Designing a minibinder for a cyanobacterial STAS-like domain-containing protein

The binder covers a largely helical surface on a STAS-like domain-containing protein from Cyanophyceae, where aromatic and small aliphatic side chains lie among acidic and basic ones. The binder is a three-helix protein of 63 residues. Every structure and binding outcome here is a prediction, with no affinity measurement behind it.

Target sequence: MKFFNSFSVLGDDIVKIVVTEVVGGNLCICCGDGQKVYDRISAAFQAGKKAIVSFLGVKETVPAFMDTAIAQLYEHFTEEEIEAKLSAIDIDADGIDDIKNAVYWKKEYLKDPQRFREAARKSLGDEDE

Starting binder sequence: SYSEDELAEMVYQIAILFGYLAPRTDEELIEALRKWLRENGYSEDQVELRARLARGFLKVFGN

Folding the sequences together gives this model.
Amino acid sequence: MKFFNSFSVLGDDIVKIVVTEVVGGNLCICCGDGQKVYDRISAAFQAGKKAIVSFLGVKETVPAFMDTAIAQLYEHFTEEEIEAKLSAIDIDADGIDDIKNAVYWKKEYLKDPQRFREAARKSLGDEDE
Amino acid sequence: SYSEDELAEMVYQIAILFGYLAPRTDEELIEALRKWLRENGYSEDQVELRARLARGFLKVFGN
């Protein structure tokens, strides 16, 4: 993933998204908070703009937050577009790991959803319904 | 009851949670998952369903 660096080229239209301002606090603990961040990023991309997402002041995130805020982008935009338009800044190693983990599993799910269905079938055995 | 697509989505969420819960043995991961779900407001019915789905995940993705 190449979006943990600041943009190196000035002059592009850029929307800055401050996570603590969007979620109204320093704890990002639900998918609803993630959806607010995703909506701002998605709107910027659809307007032809880049997005800087600042995690300054974020104390804690949960897995559902990064999945909804960041990994969801892969459902609607290409990886090339995301890497060209997204920059995540002011993020610590734990937050970077959370994003990497969510993006990894989103890509696996989109690539082969049948494998996840197989896992469900094996957990429940032959379902007679 | 849940559709196959709904169950696959739950398996996907469990995969993310296992990466979040840090490396552990399969047994430790299941118990950490149960604990996390209870702390995060899931009913016991959901905790048990997701623990069963997690075992299926480990069978399919666990090597």

Each variant is made from the running best, initially the starting binder, and is compared with it. Mutations are always in the binder, and the partners they contact are target residues.

1. Leu53 to Phe, Gly56 to Leu and Phe57 to Tyr, all in helix 3, are predicted to be severely damaging. Originally, Leu53 rests against target Ala120, Gly56 grazes Ala119 and Ser123, and Phe57 meets Trp105. The variant has no reliably modelled binding position. All three side chains grow, so crowding is plausible, but their effects cannot be separated.

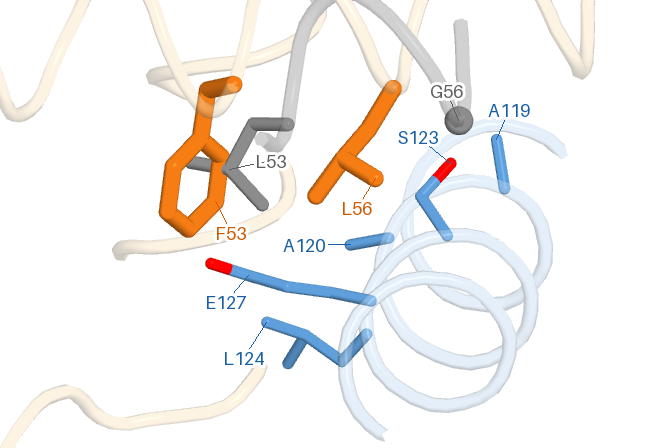
Gly56 to Leu and Leu53 to Phe near target Ala119, Ala120 and Ser123, with old side chains gray, new ones orange and target residues blue. These views use one predicted model apiece and draw its polar contacts as dashes; a bond that most other predictions lack is treated as absent in the text.

2. Gly19 to His in helix 1, with Leu49 to Phe and Phe61 to Asp in helix 3, is predicted to destabilize the complex greatly. Gly19 only brushes target Asn101, and Leu49 only brushes Leu124, but Phe61 lies against Trp105, Arg115 and Phe116. No dependable arrangement emerges for the variant. Putting a charge in place of a ring in this aromatic patch is one likely cost.

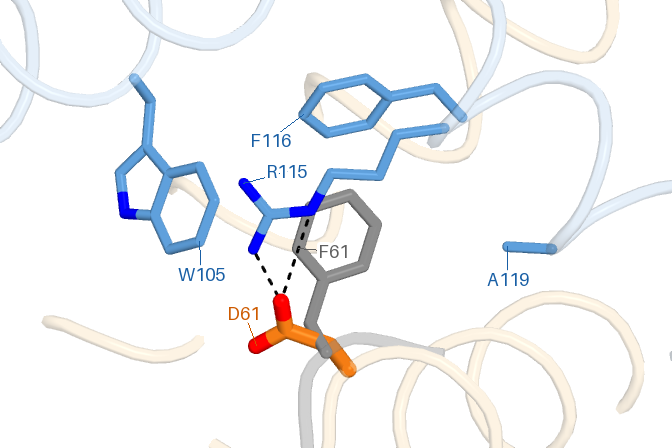
Phe61 to Asp beside target Trp105, Arg115 and Phe116.

3. Glu4 to Lys, in helix 1, is predicted to be advantageous, and this variant becomes the running best. Glu4 lies along target Arg117 and forms a salt bridge with Arg121, whereas the lysine hardly reaches Arg117. Elsewhere, binder Ala15 gains a backbone hydrogen bond to Trp105, and binder Val60 loses touch with Lys122. These contacts do not readily explain the improvement.

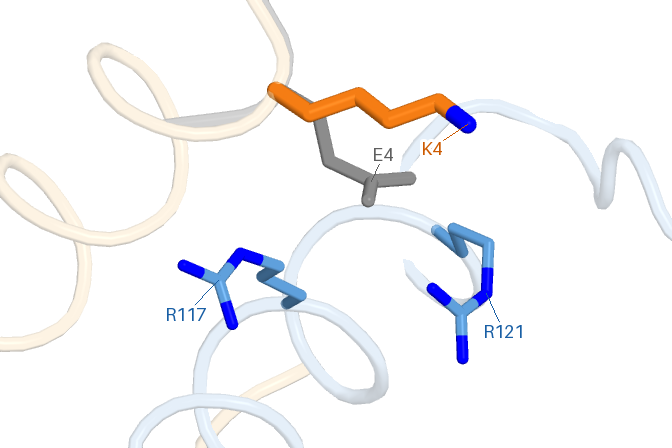
Glu4 to Lys beside target Arg117 and Arg121.

4. A variant with Ala15 to Thr and Gly19 to Asp in helix 1, plus Gly56 to Ser in helix 3, is predicted to be highly damaging. Ala15 sits against target Trp105, while the glycines skim Asn101, Ala119 and Ser123. With the mutations, the binder cannot be placed with confidence. Larger polar groups may fit these close approaches poorly.

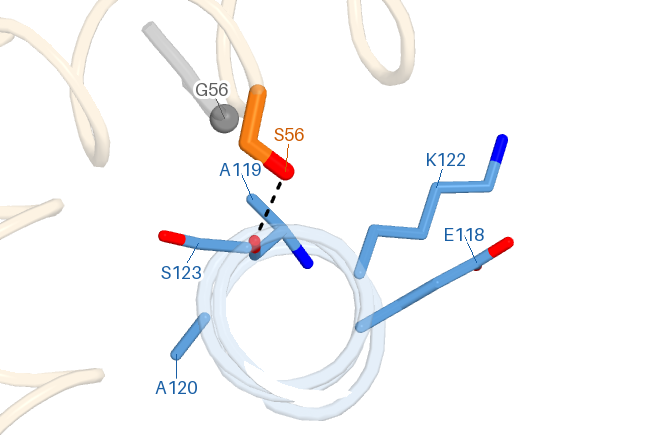
Gly56 to Ser near target Ala119, Lys122 and Ser123.

5. Tyr12 to Leu in helix 1, with Leu53 to Arg and Val60 to Gly in helix 3, is predicted to destabilize the complex severely. Tyr12 hydrogen-bonds to target Asp67 and touches Trp105, Lys106, Tyr109 and Phe116. Leu53 covers Ala120, and Val60 meets Arg115, Glu118 and Ala119. The new interface is uncertain, but leucine lacks tyrosine's ring and hydroxyl, arginine adds charge at a nonpolar contact, and glycine offers no side chain.

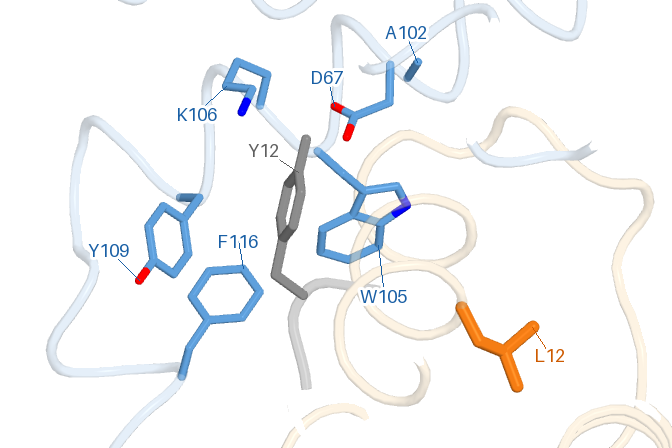
Tyr12 to Leu, overlaid on the earlier design's pose, among target Asp67, Trp105, Tyr109 and Phe116.

6. Glu6 to Asp and Ala8 to Gln in helix 1, with Gly56 to Ala in helix 3, are predicted to stabilize the complex, and all three carry forward. Gln8 keeps alanine's contacts with target Phe116 and Arg117, adding hydrogen bonds to Tyr109, Arg117 and the Pro113 backbone. The Ala56 methyl settles against Ala119, Lys122 and Ser123. Position 6 has no lasting target contact either way. The added bonds and closer fit may help, though no mutation is tested alone.

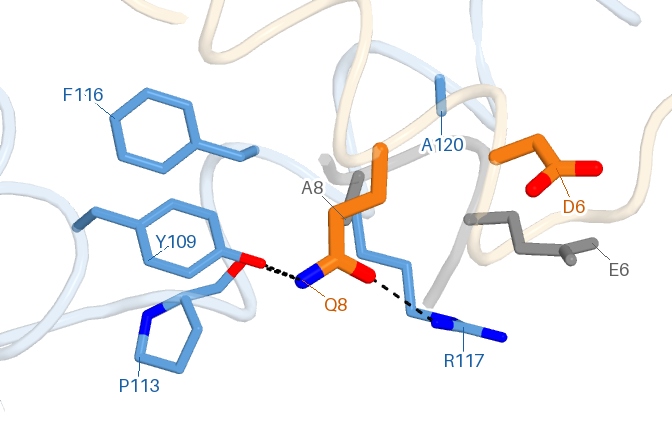
Ala8 to Gln and Glu6 to Asp, with target Tyr109, Pro113, Phe116 and Arg117.

7. Reverting Lys4 to Glu is predicted to be tolerated, with essentially no change, so the running best keeps lysine. A positive charge close to target Arg121 gives way to salt bridges with both Arg117 and Arg121. Exposed salt bridges compete with water, which may be why better charge pairing does not guarantee a gain.

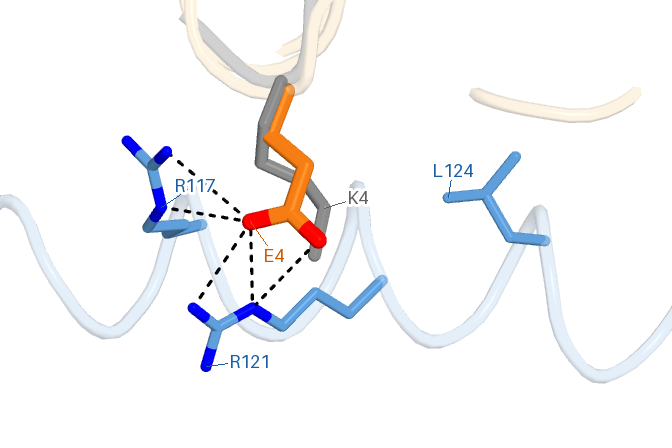
Lys4 to Glu beside target Arg117 and Arg121.

8. Gln8 to Ala, Gln13 to Glu and Ala56 to Gly are together predicted to be neutral, and the running best stands. The hydrogen bonds at position 8 disappear, and position 56 loosens its contact. Position 13, in helix 1, has no persistent partner. Meanwhile, binder Leu17, Arg52 and Leu53 pick up target Pro63, Leu124 and Ala120, respectively, perhaps compensating. Gln8 and Ala56 therefore appear dispensable in this setting.

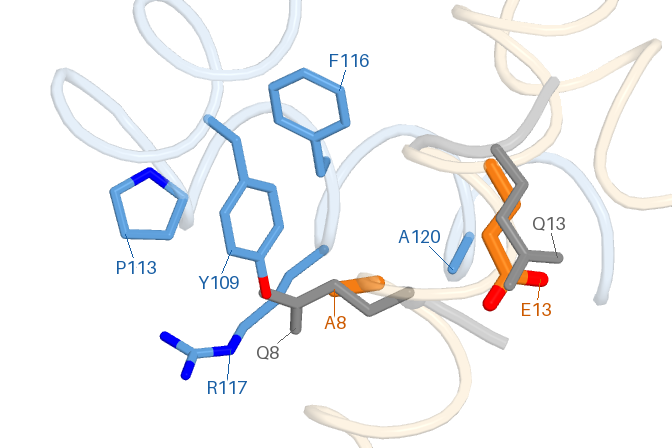
Gln8 to Ala and Gln13 to Glu, with target Tyr109, Pro113, Phe116 and Arg117.

9. The single mutation Leu7 to Lys, in helix 1, is predicted to be damaging and is not kept. Both side chains lie against target Leu124, and binder Leu53 even gains contact with Ala120. The contacts leave the loss unexplained, although the new positive charge near binder Lys4 could be unfavorable.

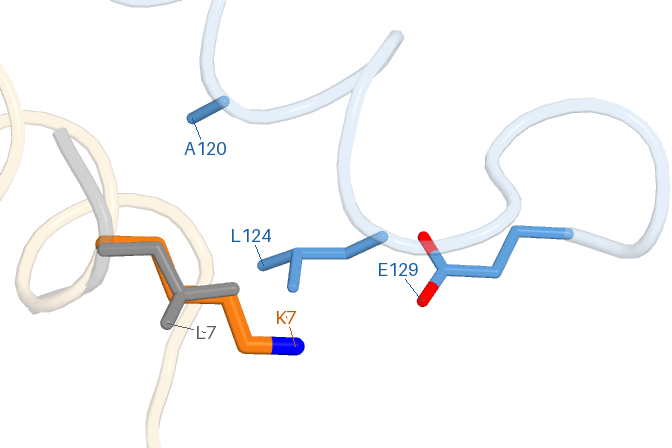
Leu7 to Lys near target Ala120 and Leu124.

10. Combining Gly19 to Met, Phe57 to Leu and Phe61 to Glu is predicted to be very damaging. In the running best, both phenylalanines touch target Trp105, Phe61 also meets Arg115 and Phe116, and Gly19 passes close to Asn101. The variant yields no trustworthy complex. It removes two rings from the aromatic patch and adds bulk at position 19, either of which could be responsible.

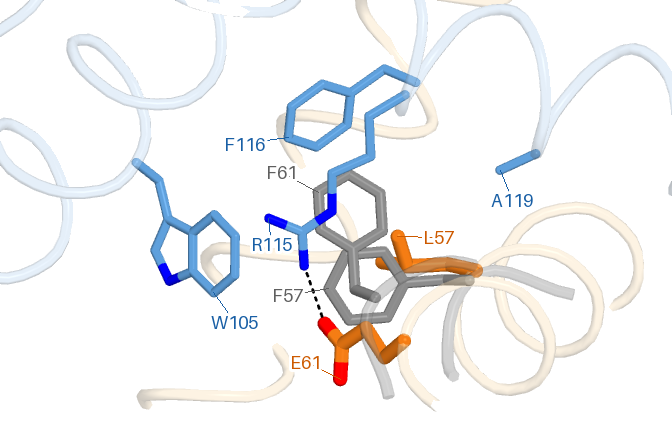
Phe61 to Glu and Phe57 to Leu beside target Trp105, Arg115 and Phe116.

11. Lys4 to Val, with Leu53 to Met and Arg55 to Trp in helix 3, is predicted to destabilize the complex sharply. Beforehand, Lys4 is near target Arg121, Leu53 touches Ser123, and Arg55 has no regular partner. Afterward, the binder's placement is unresolved. The modest original contacts do not account for so large a loss.

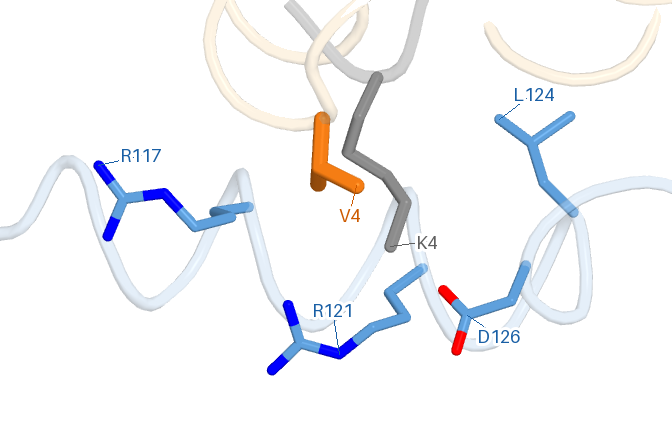
Lys4 to Val near target Arg117 and Arg121.

12. The mutations Leu7 to Ile, Ala15 to Met and Val60 to Gly are predicted to be strongly damaging. They disturb contacts with target Leu124, Trp105 and the stretch from Arg115 to Lys122, respectively, and no credible binding mode remains. Methionine may crowd the tryptophan, while glycine strips away the valine's contact surface and tends to weaken helices.

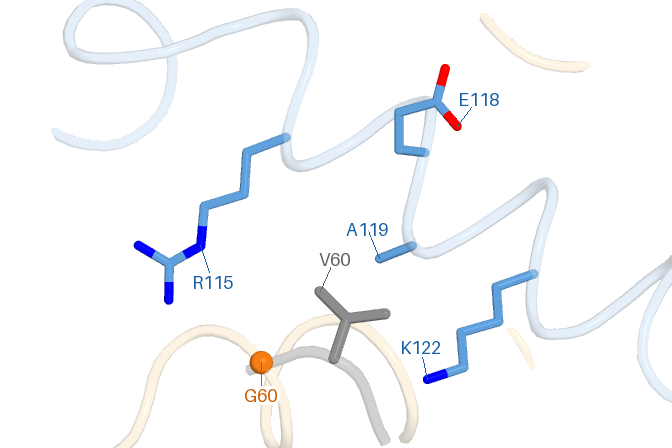
Val60 to Gly beside target Arg115, Glu118, Ala119 and Lys122.

13. Lys4 to Glu and Leu7 to Lys, with Glu28 to Asp in a loop, are predicted to be advantageous, giving a new running best. Glu4 forms salt bridges with target Arg117 and Arg121, Lys7 retains the Leu124 contact, and position 28 has no steady partner before or after. Binder Arg24 gains a salt bridge to Asp98. Individually, the first two mutations are predicted to be neutral and damaging, so context matters. Glu4 and Lys7, one helical turn apart, may complement each other, though Asp28 could also contribute.

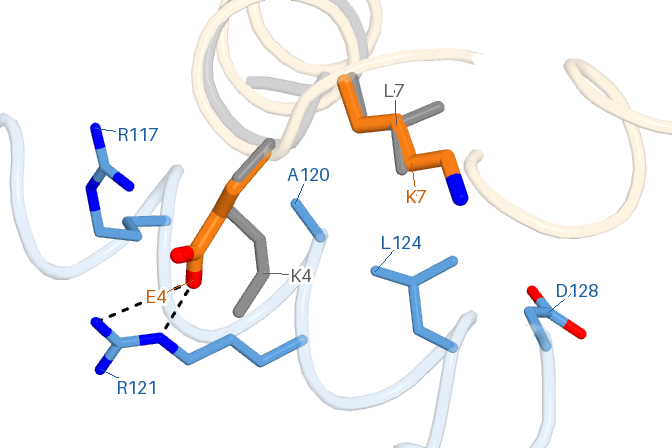
Lys4 to Glu and Leu7 to Lys near target Arg117, Arg121 and Leu124.

14. Three mutations in helix 1, Gln8 to Val, Ala15 to Phe and Ile16 to Gln, are predicted to destabilize the complex greatly. Val8 still touches target Tyr109, Phe116 and Arg117 but cannot make glutamine's hydrogen bonds. Phe15 keeps Trp105 and reaches Phe116, while Gln16 hydrogen-bonds to Asp67 but gives up Pro63. Binder Val60 also loses Arg115, suggesting that the added bulk may displace helix 3.

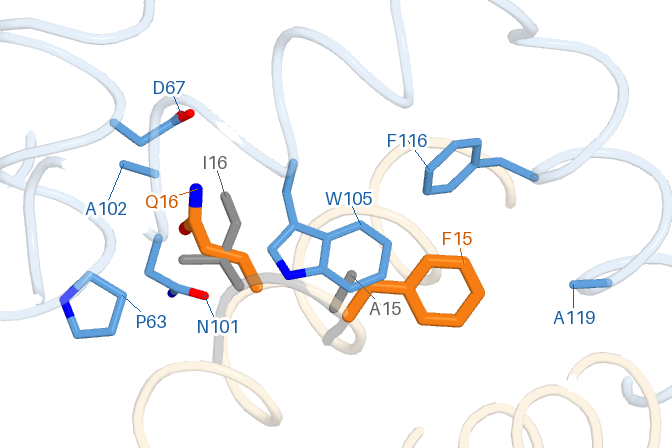
Ile16 to Gln and Ala15 to Phe near target Pro63, Asp67, Trp105 and Phe116.

15. Tyr20 to Phe in helix 1, together with Val60 to Phe and Phe61 to Asn, is predicted to be damaging. Phe20 preserves tyrosine's contacts with target Pro63 and Asp98. Phe60, however, keeps only Lys122 of valine's partners, and Asn61 hydrogen-bonds to Arg115 while leaving Trp105 and Phe116. The new bond probably cannot repay the lost nonpolar contact.

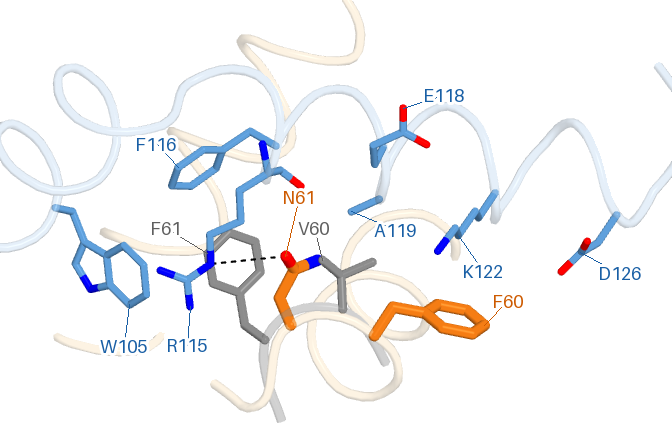
Val60 to Phe and Phe61 to Asn near target Trp105, Arg115, Phe116 and Lys122.

16. A variant carrying Lys7 to Gly, Tyr20 to His and Arg24 to Glu, all in helix 1, is predicted to destabilize the complex. Gly7 loses target Leu124, while His20 retains Pro63 and hydrogen-bonds to Asp98. Glu24 trades the salt bridge with Asp98 for a like charge near Asp94. Repulsion and glycine's flexibility are both plausible costs.

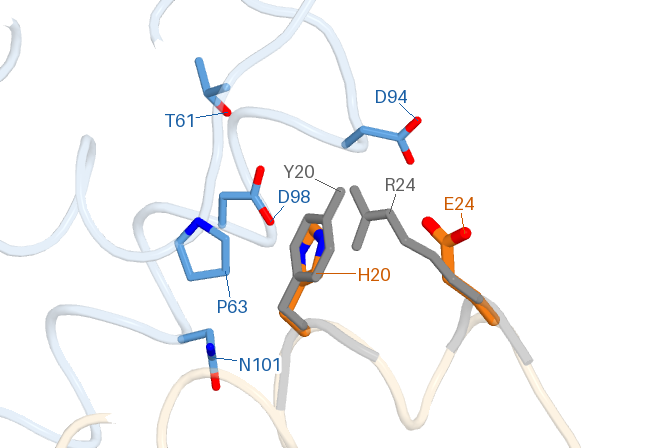
Tyr20 to His and Arg24 to Glu near target Pro63, Asp94 and Asp98.

17. Lys7 to Arg is predicted to be tolerated without real gain, so lysine stays. Both long, basic side chains rest against target Leu124, consistent with their being interchangeable here. A new contact between binder Lys59 and target Lys122 brings no evident benefit.

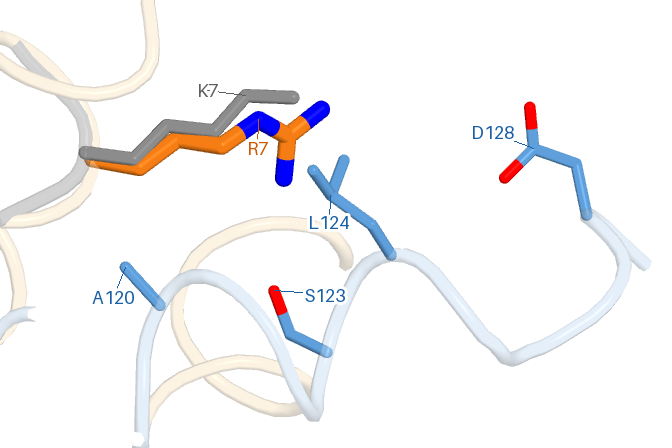
Lys7 to Arg near target Leu124 and Asp128.

18. Gln8 to Trp, Ile16 to Leu and Val60 to Leu are predicted to be severely damaging. Trp8 touches only target Arg117, losing glutamine's hydrogen bonds. Leu16 gives up Pro63 and Trp105 while gaining Ala102, and Leu60 leaves Arg115. Binder Glu4 also loses both salt bridges. Shape seems to matter even among similar hydrophobic residues, though the tryptophan's bulk could be the main cause.

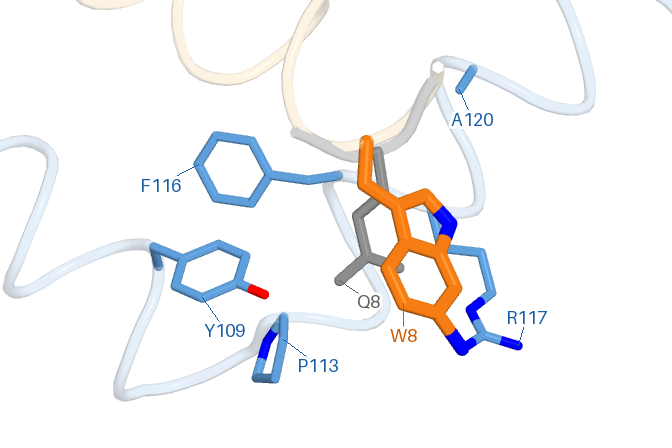
Gln8 to Trp near target Tyr109, Pro113, Phe116 and Arg117.

The overall best is variant 13, whose modelled interface is confident and which is predicted to be far more favorable than the start. It carries Glu6 to Asp, Leu7 to Lys, Ala8 to Gln, Glu28 to Asp and Gly56 to Ala, with position 4 back at glutamate.

Final binder sequence: SYSEDDKQEMVYQIAILFGYLAPRTDEDLIEALRKWLRENGYSEDQVELRARLARAFLKVFGN

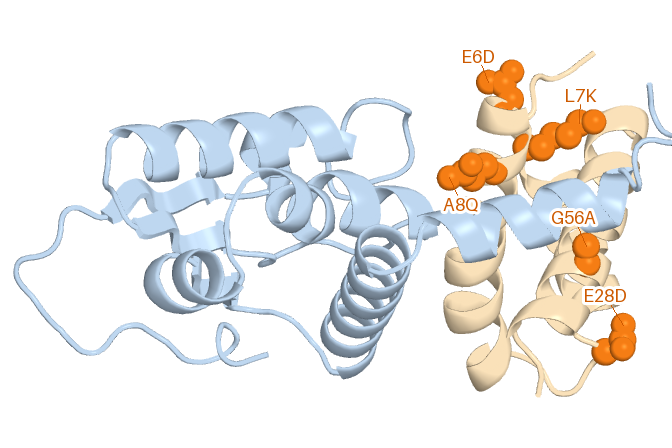
The final complex, with the target pale blue, the binder pale orange and side chains that differ from the start as orange spheres.

The predictions favor a closely fitted nonpolar center around target Trp105 and Phe116. Binder Tyr12, Phe57 and Phe61 supply aromatic rings, with Tyr12 also hydrogen-bonding to target Asp67 and Lys106. Binder Val11, Ile16, Leu53 and Val60 supply aliphatic surface. Small residues are preferred at the close approaches: alanine at 15, glycine at 19, and alanine or glycine at 56. Position 8 accepts alanine or a hydrogen-bonding glutamine.

At the rim, the favored design sets binder Glu4 and Asp5 against target Arg117, with Glu4 also reaching Arg121, and binder Arg24 and Arg52 against target Asp98 and Asp128. Lysine or arginine suits position 7 in this design, although lysine fares poorly alongside binder Lys4.

The predictions disfavor polar or charged replacements for Phe61, shrinking or enlarging Val60, added bulk at 15 and 19, anything beyond alanine at 56, and an acid at 24. These warnings come from combined mutations, so they identify likely hazards without establishing the cost of each one.